# Editing an antibody Fv against a YlxR family protein

The target was a YlxR family protein from Bacillota, possibly a single domain of it. The site lay in its C-terminal half, on helices and adjoining loops that mixed hydrophobic side chains with acidic, basic and polar ones. Nothing here rests on binding measurements, and every structure and effect is a prediction.

Target: MLPNRMCMVCRTRKPKGELIRIVKNKSGEISLDKTGKLDGRGAYICKDKACIDKLLKTKALNKSYHINVSQEVYENILNEIK

Starting Fv: VH: QVQLVQSGAEVKKPGSSVKVSCKASGYTVNKYLIHWVRQAPGQGLEWMGWIYLGNDITQYNEKFKGRVTITADKSTSTAYMELSSLRSEDTAVYYCARRYKRRYYWGQGTTVTVSS VL: DIQMTQSPSSLSASVGDRVTITCKASQNINNNLAWYQQKPGKAPKSLISSANKLQSGVPSRFSGSGSGTDFTLTISSLQPEDFATYFCQQLMELHLTFGQGTKVEIK

The two are predicted to dock like this:
Amino acid sequence: MLPNRMCMVCRTRKPKGELIRIVKNKSGEISLDKTGKLDGRGAYICKDKACIDKLLKTKALNKSYHINVSQEVYENILNEIK
Amino acid sequence: QVQLVQSGAEVKKPGSSVKVSCKASGYTVNKYLIHWVRQAPGQGLEWMGWIYLGNDITQYNEKFKGRVTITADKSTSTAYMELSSLRSEDTAVYYCARRYKRRYYWGQGTTVTVSS
Amino acid sequence: DIQMTQSPSSLSASVGDRVTITCKASQNINNNLAWYQQKPGKAPKSLISSANKLQSGVPSRFSGSGSGTDFTLTISSLQPEDFATYFCQQLMELHLTFGQGTKVEIK
Repeated sequence: MLPNRMCMVCRTRKPKGELIRIVKNKSGEISLDKTGKLDGRGAYICKDKACIDKLLKTKALNKSYHINVSQEVYENILNEIK
Repeated sequence: QVQLVQSGAEVKKPGSSVKVSCKASGYTVNKYLIHWVRQAPGQGLEWMGWIYLGNDITQYNEKFKGRVTITADKSTSTAYMELSSLRSEDTAVYYCARRYKRRYYWGQGTTVTVSS
Repeated sequence: DIQMTQSPSSLSASVGDRVTITCKASQNINNNLAWYQQKPGKAPKSLISSANKLQSGVPSRFSGSGSGTDFTLTISSLQPEDFATYFCQQLMELHLTFGQGTKVEIK
């Protein structure tokens, strides 16, 4: 049983396995966590196209990590999500 | 390998419009961002705008507000940039660029010449 | 918008010279800076990302340094193929902005 997490865009709680994990590691790098096992602070988003397409517009990573996340990071993450 | 292939060079009169295409090949590109950037002769690069292919949301450099329209056709993996009310200072090479593997990949450029 | 001020605008150098090019951002961009090389008639080619990360296939004579507002591109020993124009680019904000370029010419 995986614990529930909240989508950073729609705020819906889902089992962790139904969400995409983004991770901020201890050096401050933010990236897509394809394995679910990378060390760092997790932020989660629905796999649904509707939530993914709002990621950049809502600046949800900025809110989740309480920092100004660069345009470069957003573009990298969006291009890496399948 | 991802390639961006742009449409050919154009010669236009002032007051007309140009529409440049940018086709992605090698991989299916349906959620990516496409930026448009131009470079006037002997000048630096100037960002014009972008489109997010996931939902066709666009943003434009305010300098070009009302003259630039960026669109996309996902079925052909092709983005378009249309610049209207052309002036001689719009003479430039127009590039598309997309983010892939943590860097930008650029099209070959499309020369647009605006002359009387 | 974030303004990128690049200097010098041009320089003349010989093969083997050490070349340094600077780029200054009008506000803090952390390490969100890229360097490009552009030859006449060609699209820009990525050299360095994240201020100091050398791109695959780029010779080790190229290096980048700096963070925040002040950045430097260094070519440790200029080669004949390095005569080109070099641009910095900030990637902090969506409105992408570029330095005006530095033309490196043969002396």

Numbering runs sequentially along each chain. Binder residues are marked heavy or light, and unmarked residues are the target's. The baseline was the best design at the time of each trial.

## Trial 1: heavy Tyr52Phe/Gly54Phe/Arg99Asp

In CDR-H2, heavy Tyr52 hydrogen-bonded to Asp53 and touched Leu78, while the heavy Gly54 backbone bonded to Lys49. Heavy Arg99, in CDR-H3, formed a salt bridge with Glu72 and contacted Glu75, Asn76 and Asn79. The edits were expected to hurt badly, and no reliable complex emerged. Aspartate beside two glutamates may have been repelled, though no edit was isolated.

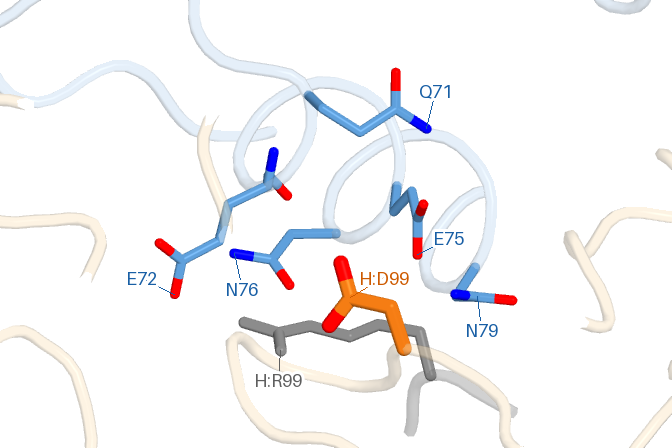
Heavy Arg99Asp overlaid on the baseline pose near Glu72, Glu75 and Asn76, with the old side chain gray, the new one orange and target residues blue. Dashes in these pictures mark polar contacts in a single prediction; only those that persist from model to model count as bonds in the text.

## Trial 2: light Met92Leu

Light Met92, in CDR-L3, lay against Asn68 and Ser70 and shared a backbone hydrogen bond with Gln71. Leucine was expected to hurt severely. The binder could not be placed with confidence; perhaps a branched side chain fitted this loop less well than flexible methionine.

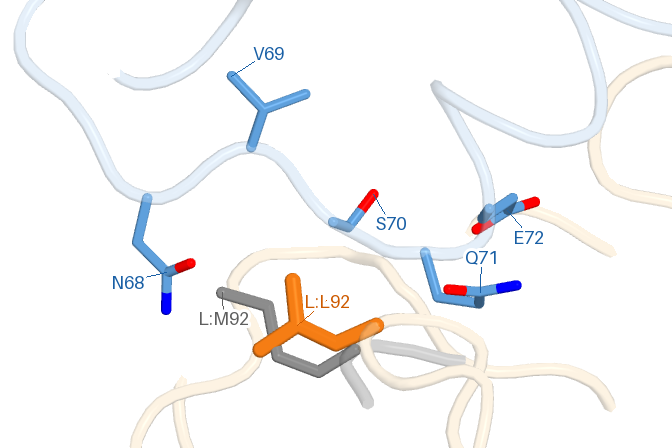
Light Met92Leu overlaid on the baseline pose beside Asn68, Ser70 and Gln71.

## Trial 3: heavy Leu33Asn

Heavy Leu33, in CDR-H1, rested against Glu75 and Leu78. A large penalty was expected, with the binding pose left uncertain. A polar amide was probably a poor neighbour for Leu78.

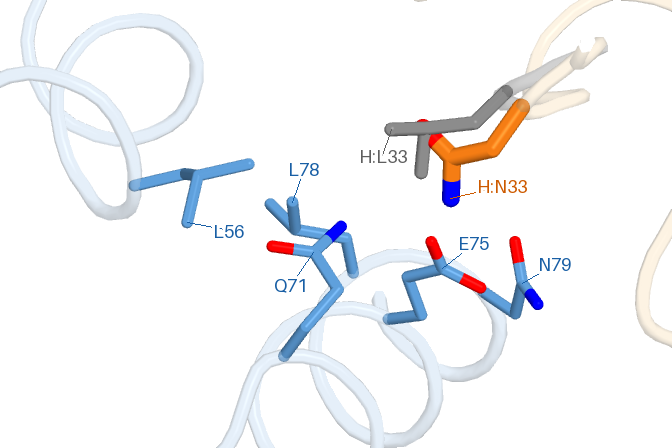
Heavy Leu33Asn near Glu75, Leu78 and Asn79.

## Trial 4: heavy Asn55Phe, light Asn32Tyr

Heavy Asn55 hydrogen-bonded to the Asp53 backbone, and light Asn32, in CDR-L1, to Ser70. The pair was expected to help and entered the baseline.

Heavy Phe55 spread across Lys47, Asp48, Lys49 and Ile52, while light Tyr32 covered Ser70, Glu72 and Val73. Heavy Tyr52 traded Asp53 for a bond to the Leu78 backbone, and heavy Trp50 reached Glu75 and Leu78. Broader burial by the rings plausibly outweighed the lost hydrogen bonds, but their shares could not be separated.

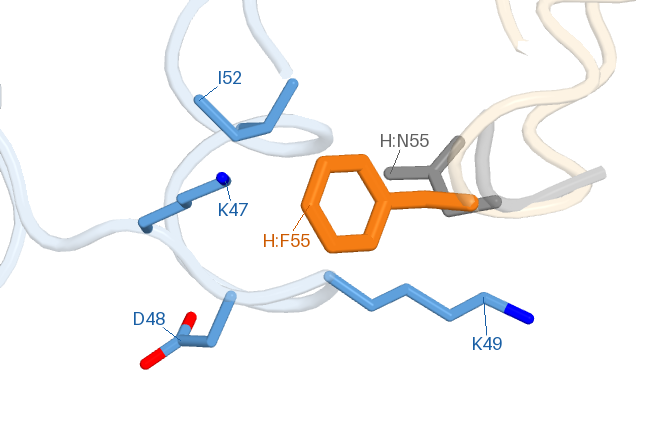
Heavy Asn55Phe beside Lys47, Asp48, Lys49 and Ile52, with the old binder overlaid on the new pose.

## Trial 5: heavy Tyr104Arg

Heavy Tyr104, in CDR-H3, hydrogen-bonded to Glu75. Arginine was expected to make little difference and was not kept. It found no stable partner, but heavy Arg99 gained a salt bridge with Glu75, which may have compensated.

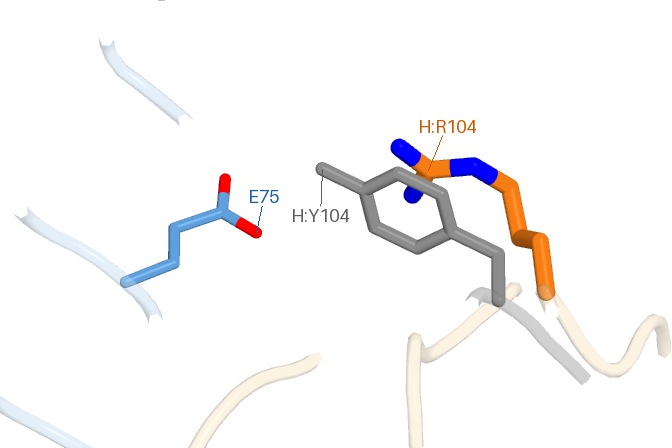
Heavy Tyr104Arg near Glu75.

## Trial 6: heavy Tyr52Phe/Gln59Leu, light Leu94Asn

Heavy Tyr52 contacted Ile52 and Leu78, heavy Gln59 touched Lys57, and light Leu94 met Gln71. Together the edits were expected to hurt.

Heavy Phe52 kept Leu78 but lost Ile52 and the backbone bond. Heavy Leu59 still touched Lys57, while light Asn94 only grazed Leu56 and Gln71. Heavy Leu33 and heavy Trp50 both left Leu78, suggesting a looser hydrophobic contact.

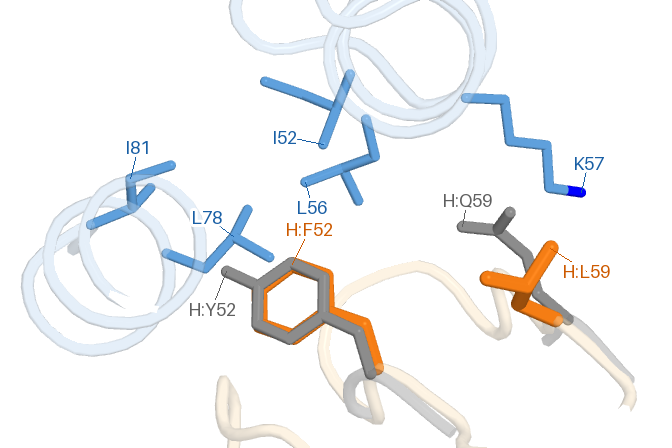
Heavy Tyr52Phe/Gln59Leu near Ile52, Lys57 and Leu78.

## Trial 7: heavy Phe55His/Arg102Lys, light Met92Ala

Heavy Phe55 covered Lys47 through Lys49 and Ile52, heavy Arg102 touched Asn76, and light Met92 lay along Asn68 and Ser70. This set was expected to hurt greatly.

Heavy His55 kept Ile52 and bonded to Asp53 but left the other three residues. Heavy Lys102 retained Asn76, and light Ala92 kept only the Gln71 backbone bond. New salt bridges elsewhere apparently could not repay the lost packing.

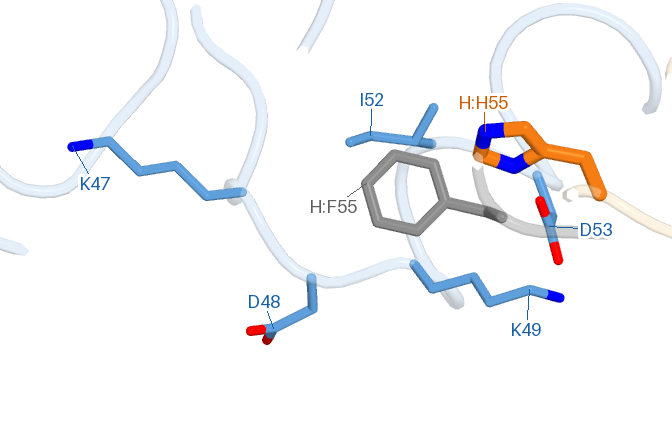
Heavy Phe55His beside Lys47, Asp48, Lys49, Ile52 and Asp53.

## Trial 8: heavy Lys31Arg/Tyr52Ser/Phe55Asn

Heavy Lys31 brushed Asn79, while heavy Tyr52 and heavy Phe55 both met Ile52. The expected harm was large, and no dependable pose remained. Replacing both rings with small polar groups probably left Ile52 poorly covered.

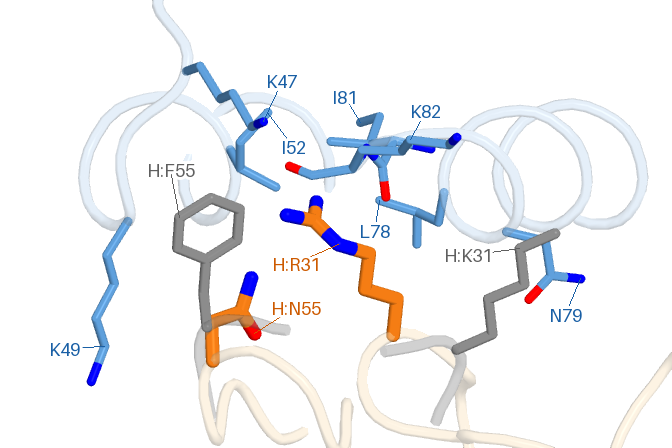
Heavy Phe55Asn and Lys31Arg overlaid on the baseline pose near Lys49, Ile52 and Asn79.

## Trial 9: heavy Tyr52Met/Ile57Asn/Arg102Gly

Heavy Tyr52 spanned Ile52 and Leu78, heavy Ile57 contacted Lys49, Ile52 and Asp53, and heavy Arg102 met Asn76. The combination was expected to hurt substantially.

Heavy Met52 held only Leu78, heavy Asn57 shifted to Lys57 and the Asp53 backbone, and heavy Gly102 scarcely reached Glu72. Losing cover over Ile52 was again a possible cause.

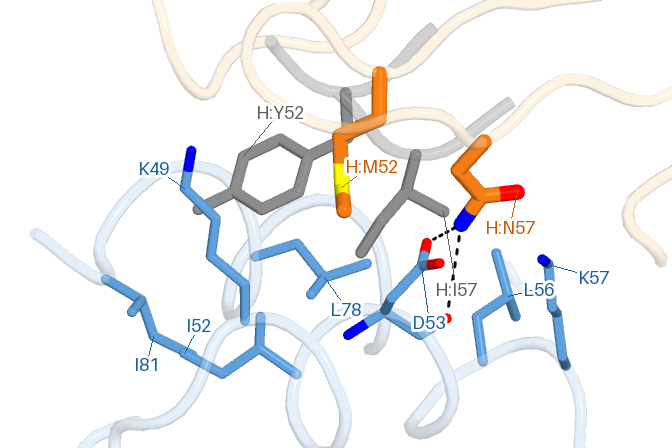
Heavy Ile57Asn and Tyr52Met near Ile52, Asp53, Lys57 and Leu78.

## Trial 10: light Met92Leu

This edit recurred on the trial 4 baseline, where light Met92 still touched Asn68, Ser70 and Gln71. It was expected to hurt, though less than before.

Leucine preserved those contacts and added a backbone bond to Lys59, so local contacts did not explain the result. A shifted pose may have, since heavy Trp50 lost Glu75 and Leu78, and heavy Tyr104 switched from Glu75 to Gln71.

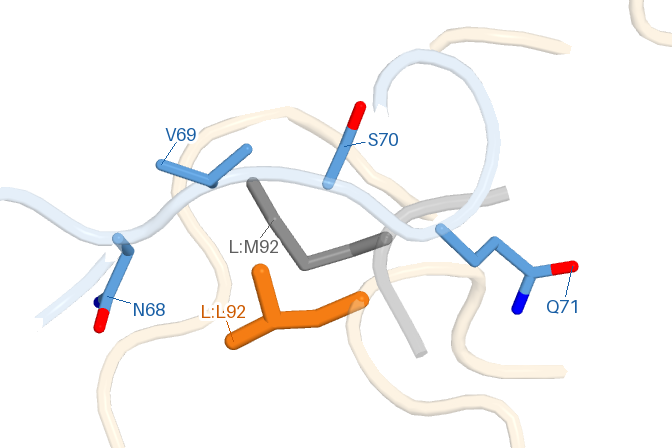
Light Met92Leu beside Asn68, Val69, Ser70 and Gln71.

## Trial 11: heavy Arg99Thr, light Tyr32Gln

Heavy Arg99 paired with Glu72 and bonded to Asn76, while light Tyr32 covered Ser70, Glu72 and Val73. The two edits were expected to hurt.

Heavy Thr99 bonded to Asn79 and light Gln32 to Ser70. Both positions lost Glu72, as did light Leu91, so that glutamate's loss of a counter-charge and cover may have been the cost.

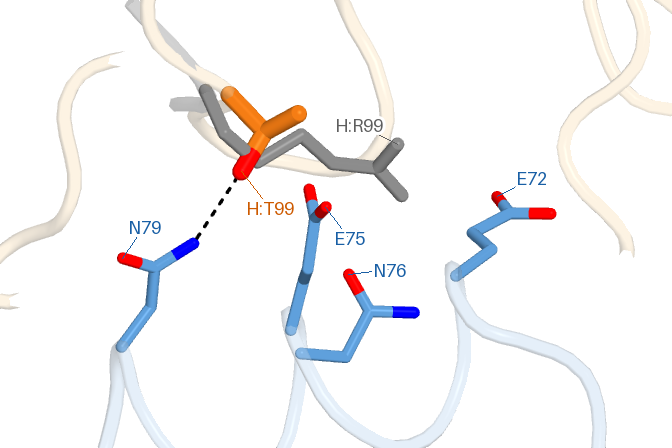
Heavy Arg99Thr near Glu72, Glu75, Asn76 and Asn79.

## Trial 12: heavy Tyr52Ile, light Met92Tyr

Heavy Tyr52 touched Ile52 and bonded to the Leu78 backbone; light Met92 lay against Asn68 and Ser70. Their replacement was expected to hurt considerably.

Heavy Ile52 contacted Leu56 and Leu78 without that bond, and light Tyr92 lost Ser70. Heavy Leu33 and heavy Trp50 left Leu78, hinting that hydrophobic bulk needed the proper shape.

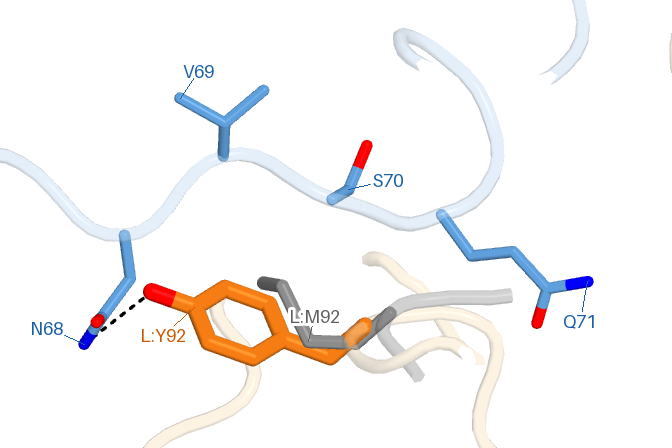
Light Met92Tyr beside Asn68, Ser70 and Gln71.

## Trial 13: heavy His35Leu, light Tyr32Arg

Heavy His35 hydrogen-bonded to Glu75, and light Tyr32 rested on Ser70, Glu72 and Val73. Severe harm was expected, and the complex had no trustworthy pose. Leucine could not bond to Glu75 and arginine lacked tyrosine's ring, so either could have been responsible.

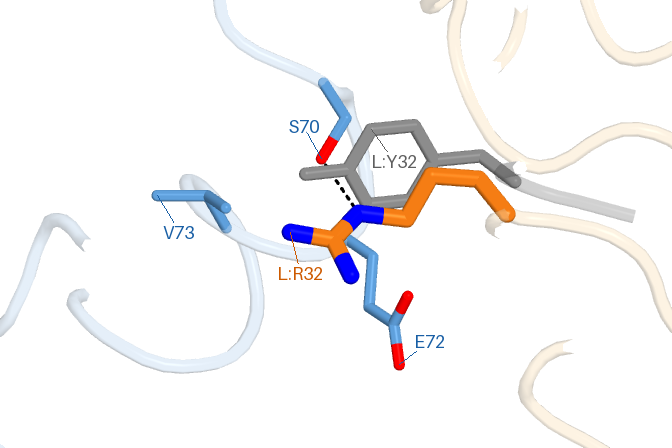
Light Tyr32Arg near Ser70, Glu72 and Val73.

## Trial 14: heavy Gly54Lys/Tyr104Arg, light Asn30Asp

Heavy Gly54 and light Asn30 had no persistent contacts, while heavy Tyr104 bonded to Glu75. The three edits were expected to help and were carried forward.

Heavy Lys54 reached Ile81 and bonded to the backbone of the terminal Lys82. Heavy Arg104 only skimmed Glu75, light Asp30 made no lasting contact, and heavy Arg99 gained a salt bridge with Glu75. Since heavy Tyr104Arg alone had been neutral, the lysine's added reach was a plausible but unisolated explanation.

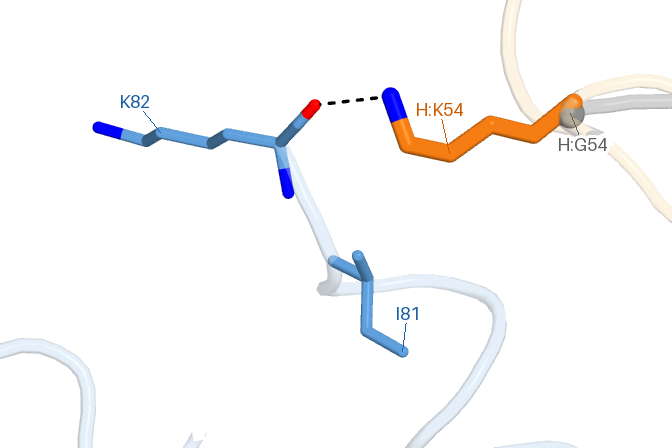
Heavy Gly54Lys beside Ile81 and Lys82.

## Trial 15: heavy Phe55Met/Arg104Trp, light Leu91Val

Heavy Phe55 covered Lys47 through Lys49 and Ile52, and heavy Arg104 lay just within reach of Glu75. Light Leu91 touched Glu72 and made backbone bonds with Gln71 and Glu72. These edits were expected to hurt.

Heavy Met55 retained only Lys49 and Ile52, heavy Trp104 had no steady partner, and light Val91 lost its backbone bonds. Thinner contact from both chains probably contributed.

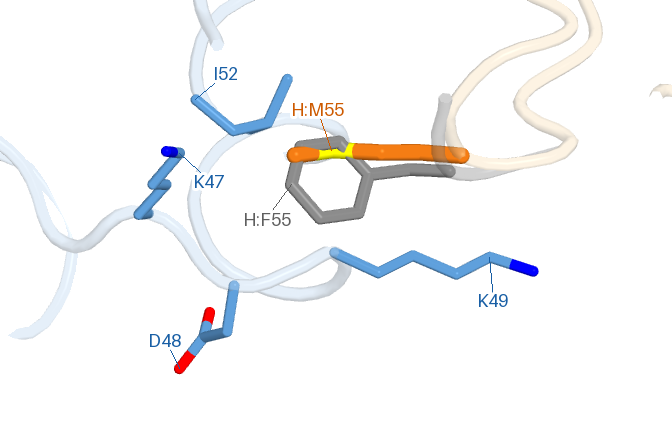
Heavy Phe55Met beside Lys47, Asp48, Lys49 and Ile52.

## Trial 16: light Leu91Thr

Light Leu91 lay against Glu72 and shared backbone bonds with Gln71 and Glu72. Threonine was expected to help, and it joined the baseline.

Light Thr91 gave up Glu72 but kept the Gln71 bond and settled against that residue. Heavy Tyr32 and the heavy Leu33 backbone gained Asn79 and heavy Trp50 gained Lys57, although heavy Leu33 left Leu78. Similarly sized valine had lost the Gln71 bond, albeit alongside other edits, so threonine's polarity may have suited this spot.

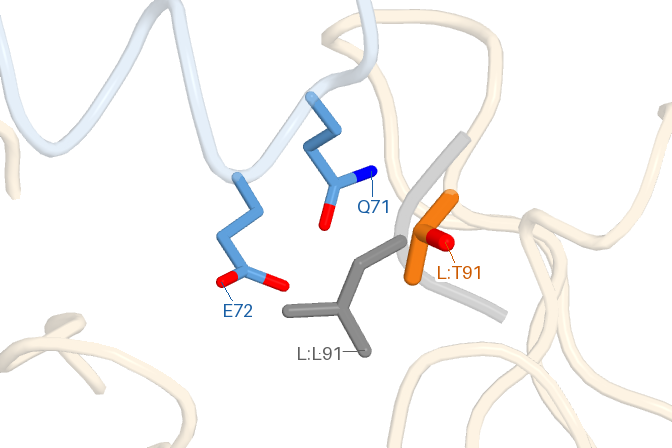
Light Leu91Thr beside Gln71 and Glu72.

## The resulting design

The best design carried heavy Gly54Lys/Asn55Phe/Tyr104Arg and light Asn30Asp/Asn32Tyr/Leu91Thr. It was expected to be far better than the start, with a confidently modelled interface.

Final Fv: VH: QVQLVQSGAEVKKPGSSVKVSCKASGYTVNKYLIHWVRQAPGQGLEWMGWIYLKFDITQYNEKFKGRVTITADKSTSTAYMELSSLRSEDTAVYYCARRYKRRRYWGQGTTVTVSS VL: DIQMTQSPSSLSASVGDRVTITCKASQNIDNYLAWYQQKPGKAPKSLISSANKLQSGVPSRFSGSGSGTDFTLTISSLQPEDFATYFCQQTMELHLTFGQGTKVEIK

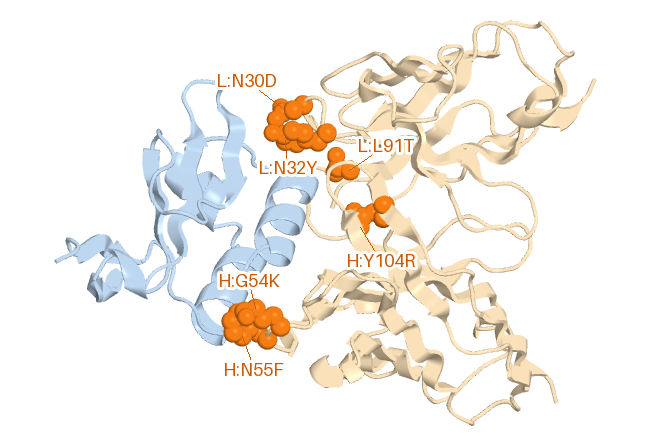
The final complex, with the target pale blue, the binder pale orange and side chains differing from the start as orange spheres.

## What this target wants from a binder

Around Ile52 and Leu78, the predictions favored rings and hydrophobic side chains: heavy Tyr52 with its hydroxyl, heavy Phe55 and heavy Ile57, with heavy Leu33 retained nearby. Heavy Lys54 extended the interface to the C-terminus. At Glu75, they favored hydrogen-bond donors and positive charge, supplied in the final model by heavy His35, Arg99 and Arg104.

Along Asn68 through Gln71, they favored aromatic light Tyr32, flexible light Met92 and small polar light Thr91, with CDR-L3 backbone bonds to Gln71. Light Asp30 bonded to Asn68 in the final model.

The clearest edits to avoid were heavy Leu33Asn and light Met92Leu, each expected to hurt alone. On evidence from combined edits only, the predictions also disfavored replacing heavy Tyr52, heavy Phe55 or light Tyr32, and removing the positive charge of heavy Arg99.